Side-chain substitutions in an antibody against a zinc ribbon protein

Our target is a putative zinc ribbon domain-containing protein. The site we are looking at spans helices and loops, where many acidic side chains lie among aliphatic and aromatic ones.

Here is the target: MEKICQSCGMPMHTTDLMGIDANGYKNEDYCIYCYEEGEFIQDCTMEEMIEHCADFVDEFNKEKTEPITRDQAIALMEAQFPTLKRWR

And here is the starting binder, an antibody Fv: VH: EVQLVESGAEVKKPGSSVKVSCKASGDTFNHYIISWVRQAPGQGLEWMGGIMPVLGDDNYAQKFQGRVTITADESTSTAYMELSSLRSEDTAVYYCARKRRLQEGETRSVRALAVWGQGTTVTVSS VL: QSALTQPASVSGSLGQSVTISCTGSSRYISDSNKVSWYQQHPGKAPNLMIYDSTRLSGVSNRFSGSKSGNTASLTISGLQAEDEADYYCSSSRYRSPYVFGGGTKLTVL

Predicted starting complex, target first:
Amino acid sequence: MEKICQSCGMPMHTTDLMGIDANGYKNEDYCIYCYEEGEFIQDCTMEEMIEHCADFVDEFNKEKTEPITRDQAIALMEAQFPTLKRWR
Amino acid sequence: EVQLVESGAEVKKPGSSVKVSCKASGDTFNHYIISWVRQAPGQGLEWMGGIMPVLGDDNYAQKFQGRVTITADESTSTAYMELSSLRSEDTAVYYCARKRRLQEGETRSVRALAVWGQGTTVTVSS
Amino acid sequence: QSALTQPASVSGSLGQSVTISCTGSSRYISDSNKVSWYQQHPGKAPNLMIYDSTRLSGVSNRFSGSKSGNTASLTISGLQAEDEADYYCSSSRYRSPYVFGGGTKLTVL
């Protein structure tokens, strides 16, 4: 069962990808790129997060057999992100 | 308290490569990005790239893409920056830098480059 | 050119105040970007002074940072001779590289 970052939607298939709370423990809800020391690394809107993540579509596509465009990635994230804990 | 100690000064010929090391001590190495920043004589600060050691996730400024390689060795808590195809314009001081960990009593993390190495002077002369 | 614009130099007399500006597009200076200020004396590594309008421990309360619109400002009051240095602003975004301003030389008259 694969955990998904509740801020940026990134899969967290190892504990090394999990963010760290204020006490130094791994956080199973948020990834290391979004969450550090018990807080979000960047205070941004959902739309800003989608835009930032879309800048990395080429890296996202390395793990896919069917690569997608930046606009397609944005559309997918616009559907997904409102369901994530950070953006509800 | 984290400290960053860099390797010594280098004198290089154009077309060669330089590899600068940055040894971290006093804090967790693996989860924090180590950045490389250079400063040519009389010029400003220029971010070159960085790496998150636990993931081996490296990132580079567009200007340096293809010429710089940043790596990390978790077992020695050391990051490296290698710059290839050196030109006279690459004469500069090269710093490593990172954030510091949230300290006891602080309510907000400081997500800027709070800790700096002493700098490594690289001179490229023909 | 630098994505963050600073004046090349500013000056002030002992005991007075100066303000150093740092201007960028919404990509670099916005409500969600954090702006930092570094002081650098000749021959030394940069020293982080301000992060998101918060002074680091050990930094004099004569230094203050603010941000409004697309401009961040560093204000130094009660100027002292030791304040003569180069000052850099920087900003960062989620997983984006650090961006530095071109730097400002402060001269204390």
């Amino acid at each position: 069962m694969e955990k998904i970052c509740q801020s940026c939607g990134m899969p967290m298939h190892t504990t090394d990808l999990m963010g760290i709370d204020a006490n130094g423990y791994k956080n199973e809800d948020y990834c290391i790129y979004c969450y550090e020391e018990g807080e979000f690394i960047q205070d941004c809107t959902m739309e800003e997060m989608i835009e930032h993540c879309a800048d990395f579509v080429d890296e996202f596509n390395k793990e896919k057999t069917e690569p997608i465009t930046r606009d397609q990635a944005i559309a997918l994230m616009e559907a997904q992100f409102p369901t994530l804990k950070r953006w509800r | 308290e984290v400290q960053l100690v860099e390797s010594g000064a280098e004198v290089k010929k154009p077309g060669s490569s330089v590899k600068v090391s940055c040894k971290a001590s006093g804090d967790t190495f693996n989860h924090y990005i180590i950045s490389w920043v250079r400063q040519a004589p009389g010029q400003g600060l220029e971010w070159m790239g960085g790496i998150m050691p636990v993931l081996g996730d490296d990132n580079y400024a567009q200007k340096f893409q293809g010429r710089v390689t940043i790596t990390a060795d978790e077992s020695t808590s050391t990051a490296y920056m290698e710059l290839s195809s050196l030109r006279s314009e690459d004469t500069a001081v090269y710093y490593c830098a990172r954030k510091r960990r949230l300290q006891e009593g602080e309510t907000r993390s400081v997500r800027a480059l709070a800790v700096w190495g002493q700098g490594t002077t690289v001179t490229v002369s023909s | 050119q630098s994505a963050l614009t600073q004046p090349a130099s500013v000056s002030g007399s002992l005991g007075q105040s100066v303000t150093i500006s740092c201007t960028g597009s919404s990509r670099y200076i916005s409500d969600s970007n954090k702006v930092s200020w570094y002081q650098q004396h000749p021959g030394k590594a940069p020293n982080l002074m301000i992060y998101d309008s918060t002074r680091l421990s050990g930094v004099s309360n004569r230094f203050s940072g603010s941000k409004s619109g697309n401009t961040a400002s560093l204000t130094i009051s009660g100027l002292q001779a030791e304040d003569e240095a180069d000052y850099y602003c920087s900003s960062s975004r989620y997983r984006s590289p650090y961006v530095f301003g071109g730097g400002t030389k402060l001269t204390v008259l």

HC and LC mark the binder's heavy and light chains, each numbered sequentially rather than by an antibody scheme. Every structure and binding effect here is computed, and none is measured. We compare each variant with the best so far, which we call the working design.

Trial 1. We begin with HC S109K, in CDR-H3, where the serine hydrogen-bonds to target Glu37 and Glu39. The substitution is predicted to weaken binding. The variant cannot be placed reliably, but a long lysine probably cannot reproduce serine's close hydrogen bonds, however suitable its charge.

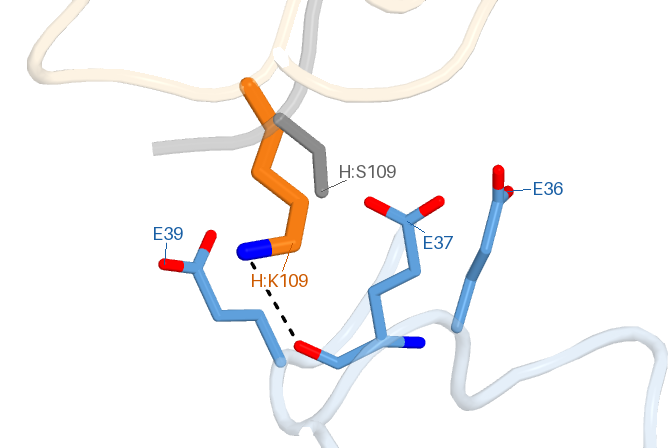
HC S109K, with the old side chain in gray, the new one in orange, and target Glu36, Glu37 and Glu39 in blue. Each close-up shows one of several predicted models, with close polar atoms joined by dashes; the text goes by what most predictions agree on, which may be fewer bonds.

Trial 2. Next is HC H31R, in CDR-H1, where the histidine rests against target Ile20 and Ile32. If tested, it should come out far ahead of the working design, so we carry it forward. Arginine keeps both contacts and adds hydrogen bonds to the backbone of target Asp16 and Met18. These seem to outweigh any repulsion from nearby target Lys26.

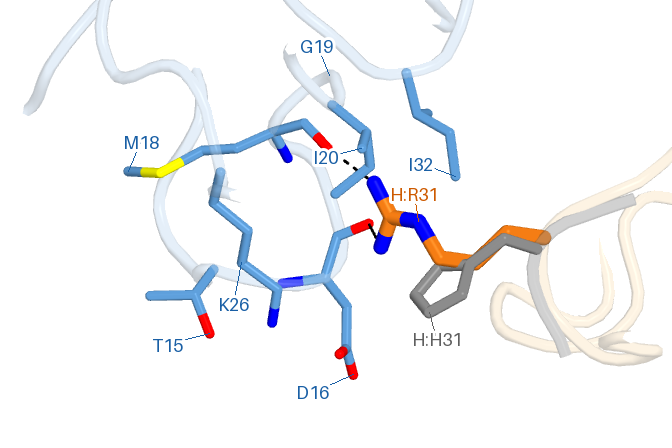
HC H31R with target Asp16, Met18, Ile20, Lys26 and Ile32.

Trial 3. HC R111H changes a CDR-H3 arginine that touches target Ile41, hydrogen-bonds to the Glu36 backbone, and forms salt bridges with Glu36 and Glu39. The modelled grip tightens greatly, and we keep the substitution. Histidine retains only the Ile41 contact. Elsewhere, HC Ile33 replaces HC Asp57 in packing against target Tyr33, LC Tyr94 gains a backbone hydrogen bond to target His52, and HC Lys99 loses its bridge to target Glu37. Perhaps the shorter side chain lets the whole interface settle better.

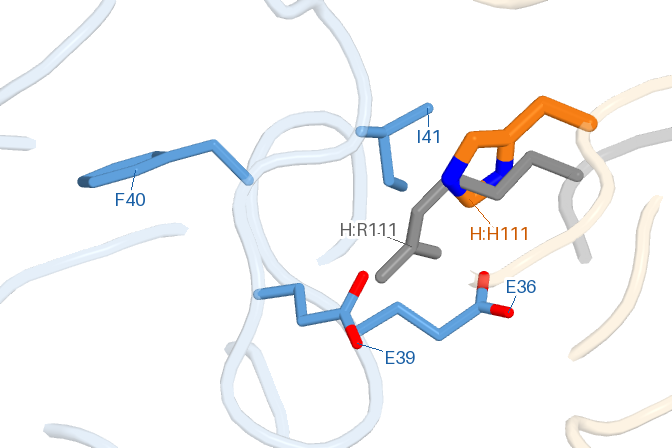
HC R111H with target Glu36, Glu39, Phe40 and Ile41.

Trial 4. Now consider LC R95P, in CDR-L3. This arginine lies against target Tyr33 and Phe56 and pairs with Glu59. By prediction, the variant may well bind far less tightly than the working design. No dependable structure emerges, though proline removes the charge and may also distort the loop.

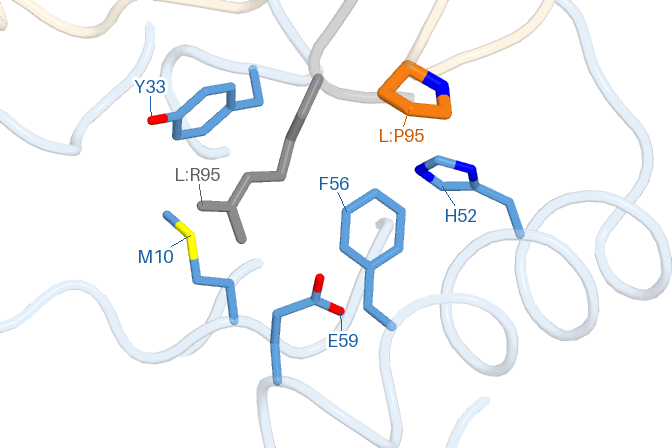
LC R95P with target Tyr33, Phe56 and Glu59.

Trial 5. HC M52F takes us to CDR-H2, where methionine nestles against target Ile32 and Tyr33. The substitution makes computed binding much weaker. The new contacts are uncertain; plausibly a rigid ring cannot fit where a flexible chain does.

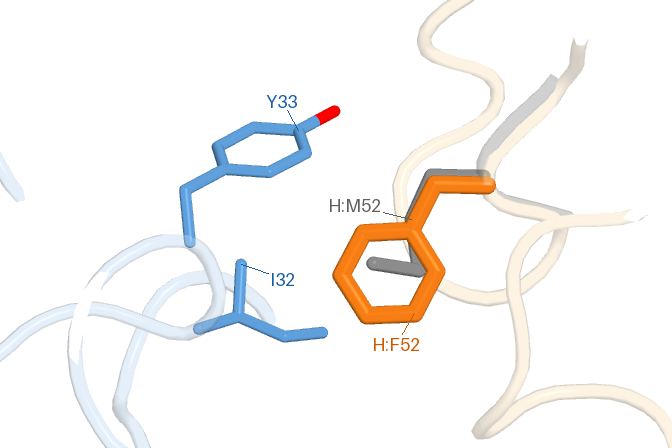
HC M52F overlaid on the earlier complex, with target Ile32 and Tyr33.

Trial 6. HC H111Y replaces the histidine that touches target Ile41. We expect it to weaken binding sharply. We have no trustworthy arrangement to inspect, but histidine now outranks both arginine and tyrosine, which suggests that room here is limited.

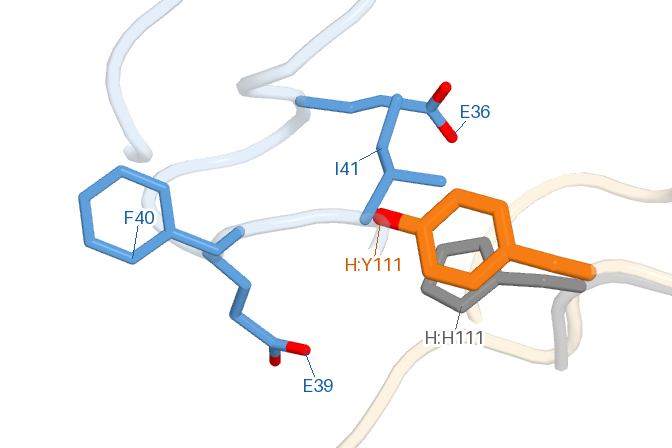
HC H111Y overlaid on the earlier complex, with target Glu36, Glu39, Phe40 and Ile41.

Trial 7. Here we combine HC L55V + HC L102R + LC S32Q. In CDR-H2, Leu55 contacts target Asp16, Leu17 and Tyr33; in CDR-H3, the Leu102 backbone hydrogen-bonds to target Glu37; and in CDR-L1, Ser32 touches target Cys44 and Glu48 and hydrogen-bonds to His52. The combination is predicted to come out ahead, and it becomes the working design. Valine sits against target Leu17 and Ile32, while glutamine keeps only Cys44. Arginine preserves the backbone bond and adds a hydrogen bond to the target's Glu37 backbone and a salt bridge to Glu39. HC Arg108 also pairs with target Asp43, while LC Tyr94 leaves target Tyr33. The added charge pairing may explain the gain, but we cannot credit any single substitution.

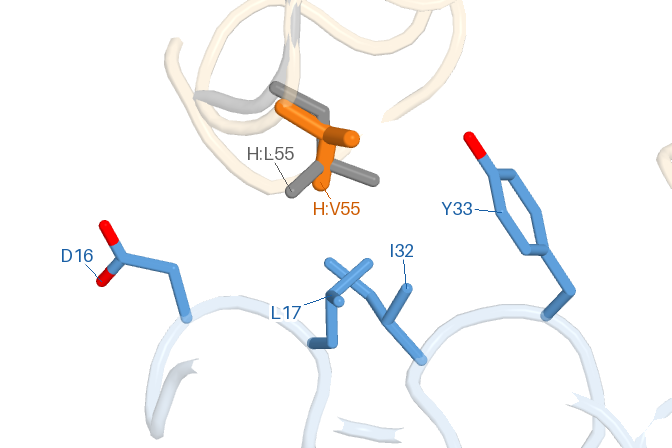
HC L55V with target Asp16, Leu17, Ile32 and Tyr33.

Trial 8. LC R93H alters a CDR-L3 arginine that bridges to target Glu51 and Asp55, hydrogen-bonds to His52 and the Glu51 backbone, and leans on His52, with target Arg70 close by. The predicted grip loosens greatly. Histidine keeps just the His52 packing, and neighbouring LC Tyr94 loses its backbone hydrogen bond. Histidine probably lacks the reach and charge to engage this acidic helix.

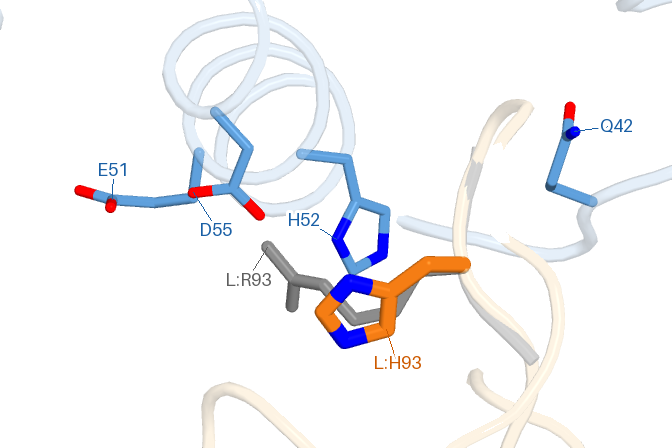
LC R93H with target Gln42, Glu51, His52 and Asp55.

Trial 9. HC R102E replaces the arginine that hydrogen-bonds to target Glu37 and pairs with Glu39. Taken alone, this variant is expected to bind far less tightly than the working design. Its placement is unresolved, but repulsion between the new glutamate and those of the target is a likely cause.

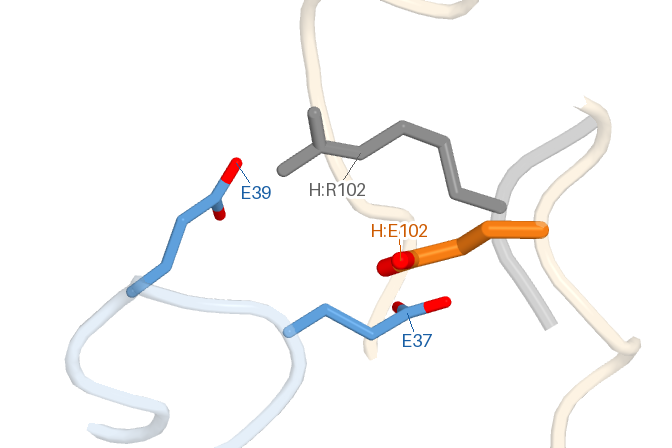
HC R102E overlaid on the earlier complex, with target Glu37 and Glu39.

Trial 10. In CDR-L1, LC S30A changes a serine that hydrogen-bonds to target Glu48. It makes predicted binding much weaker. Alanine finds no lasting contact, and salt bridges disappear between LC Arg27 and target Glu51 and between HC Arg108 and target Asp43. That small hydroxyl may help hold the wider interface in position.

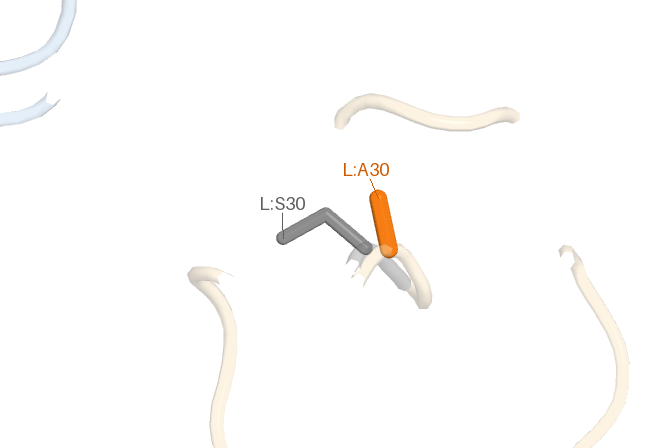
LC S30A, with the old binder overlaid on the new complex and no target residue near enough to draw.

Trial 11. LC R93N returns to the arginine that engages target Glu51, His52 and Asp55. The substitution weakens computed binding severely. We cannot assign the new contacts with confidence, but asparagine is short and neutral, so it presumably shares histidine's difficulty.

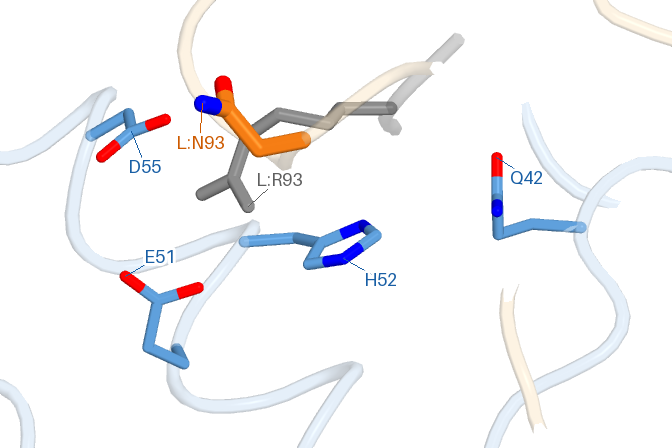
LC R93N overlaid on the earlier complex, with target Gln42, Glu51, His52 and Asp55.

Trial 12. Now take HC V55A + LC R27S + LC R93L. The valine touches target Leu17 and Ile32, and both arginines, in CDR-L1 and CDR-L3, pair with target Glu51 and Asp55. If tested, this variant should fall far behind the working design. Alanine only grazes target Leu17 and Tyr33, serine and leucine merely brush His52, and LC Arg95 loses its bridge to target Glu59. Lost charge pairing is a plausible reason, although the individual effects cannot be separated.

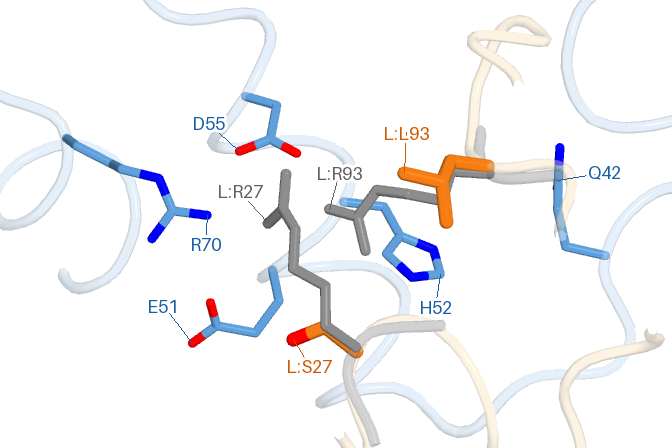
LC R93L + LC R27S with target Glu51, His52, Asp55 and Arg70.

Trial 13. In HC V55N + LC S26G + LC R93K, we change that same valine, a CDR-L1 serine that skims target Glu48, and the arginine facing target Glu51, His52 and Asp55. The modelled grip loosens. Asparagine touches target Leu17 and hydrogen-bonds to Tyr33, and glycine has no stable partner. Lysine holds target His52 and Asp55 but misses Glu51. Retaining the charge may explain why the loss is milder than with other replacements of LC Arg93, though the accompanying substitutions blur that comparison.

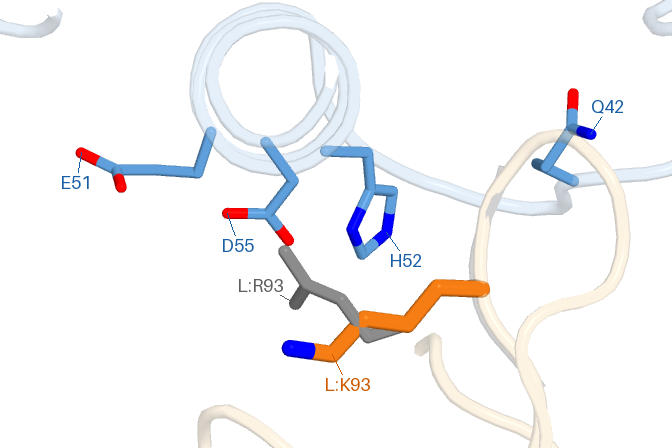
LC R93K with target Gln42, Glu51, His52 and Asp55.

Trial 14. LC S26R changes only the serine at the fringe of target Glu48. The prediction is that this variant may well bind less tightly than the working design. Arginine also makes only glancing contact there, while LC Arg93 loses its salt bridge to target Glu51. The extra charge may disturb an existing pair without forming its own.

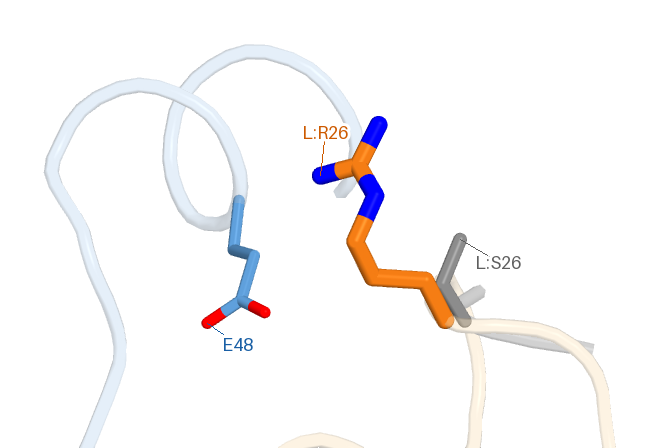
LC S26R with target Glu48.

Trial 15. Consider HC D57V + HC N59Y + LC Q32N. In CDR-H2, the aspartate hydrogen-bonds to target Tyr33 and the asparagine contacts target Phe56; the LC glutamine touches target Cys44. Together, the substitutions make predicted binding much weaker. Valine and tyrosine scarcely reach target Tyr33, while the new asparagine keeps Cys44 and adds a hydrogen bond to Glu48. The CDR-H2 losses may outweigh that addition, but no variant isolates them.

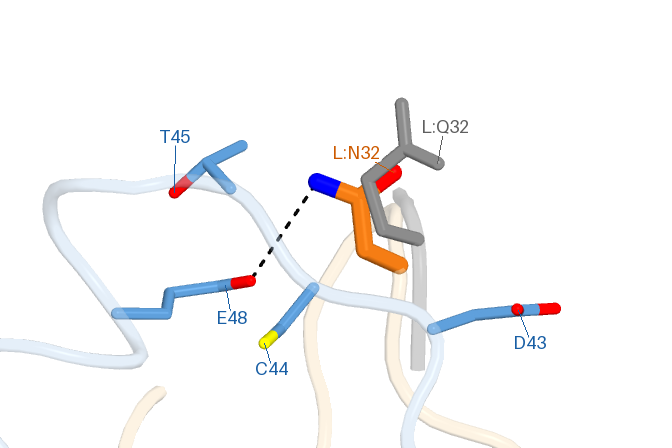
LC Q32N with target Asp43, Cys44, Thr45 and Glu48.

The best design overall is therefore the one from trial 7, carrying HC H31R + HC L55V + HC L102R + HC R111H + LC S32Q. It is predicted to bind far better than the start, with a confidently modelled interface.

Here is its sequence: VH: EVQLVESGAEVKKPGSSVKVSCKASGDTFNRYIISWVRQAPGQGLEWMGGIMPVVGDDNYAQKFQGRVTITADESTSTAYMELSSLRSEDTAVYYCARKRRRQEGETRSVHALAVWGQGTTVTVSS VL: QSALTQPASVSGSLGQSVTISCTGSSRYISDQNKVSWYQQHPGKAPNLMIYDSTRLSGVSNRFSGSKSGNTASLTISGLQAEDEADYYCSSSRYRSPYVFGGGTKLTVL

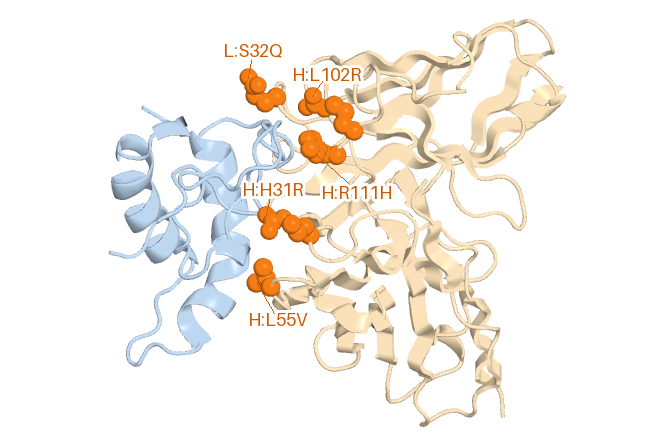
The whole final complex, with the target in pale blue, the binder in pale orange, and side chains that differ from the start as orange spheres.

So what does this target want? The predictions favor positive side chains placed where they can reach its acids: LC Arg27 and Arg93 at target Glu51 and Asp55, LC Arg95 at target Glu59, and HC Arg102 at target Glu39. They also favor arginine at HC 31, where it reaches the target's backbone.

For packing, they favor flexible methionine at HC 52 against target Ile32 and Tyr33, and compact histidine at HC 111 against target Ile41. LC Tyr94, never varied, lies among target residues including Met49, His52 and Phe56. At HC 109 and LC 30, the preference is for small, hydrogen-bonding serines.

The predictions argue against large rings at HC 52 and 111, an acid at HC 102, proline at LC 95, and replacing LC Arg93. Nor do they reward positive charge everywhere: at HC 109 and LC 26, even with target acids nearby, it lowers expected binding.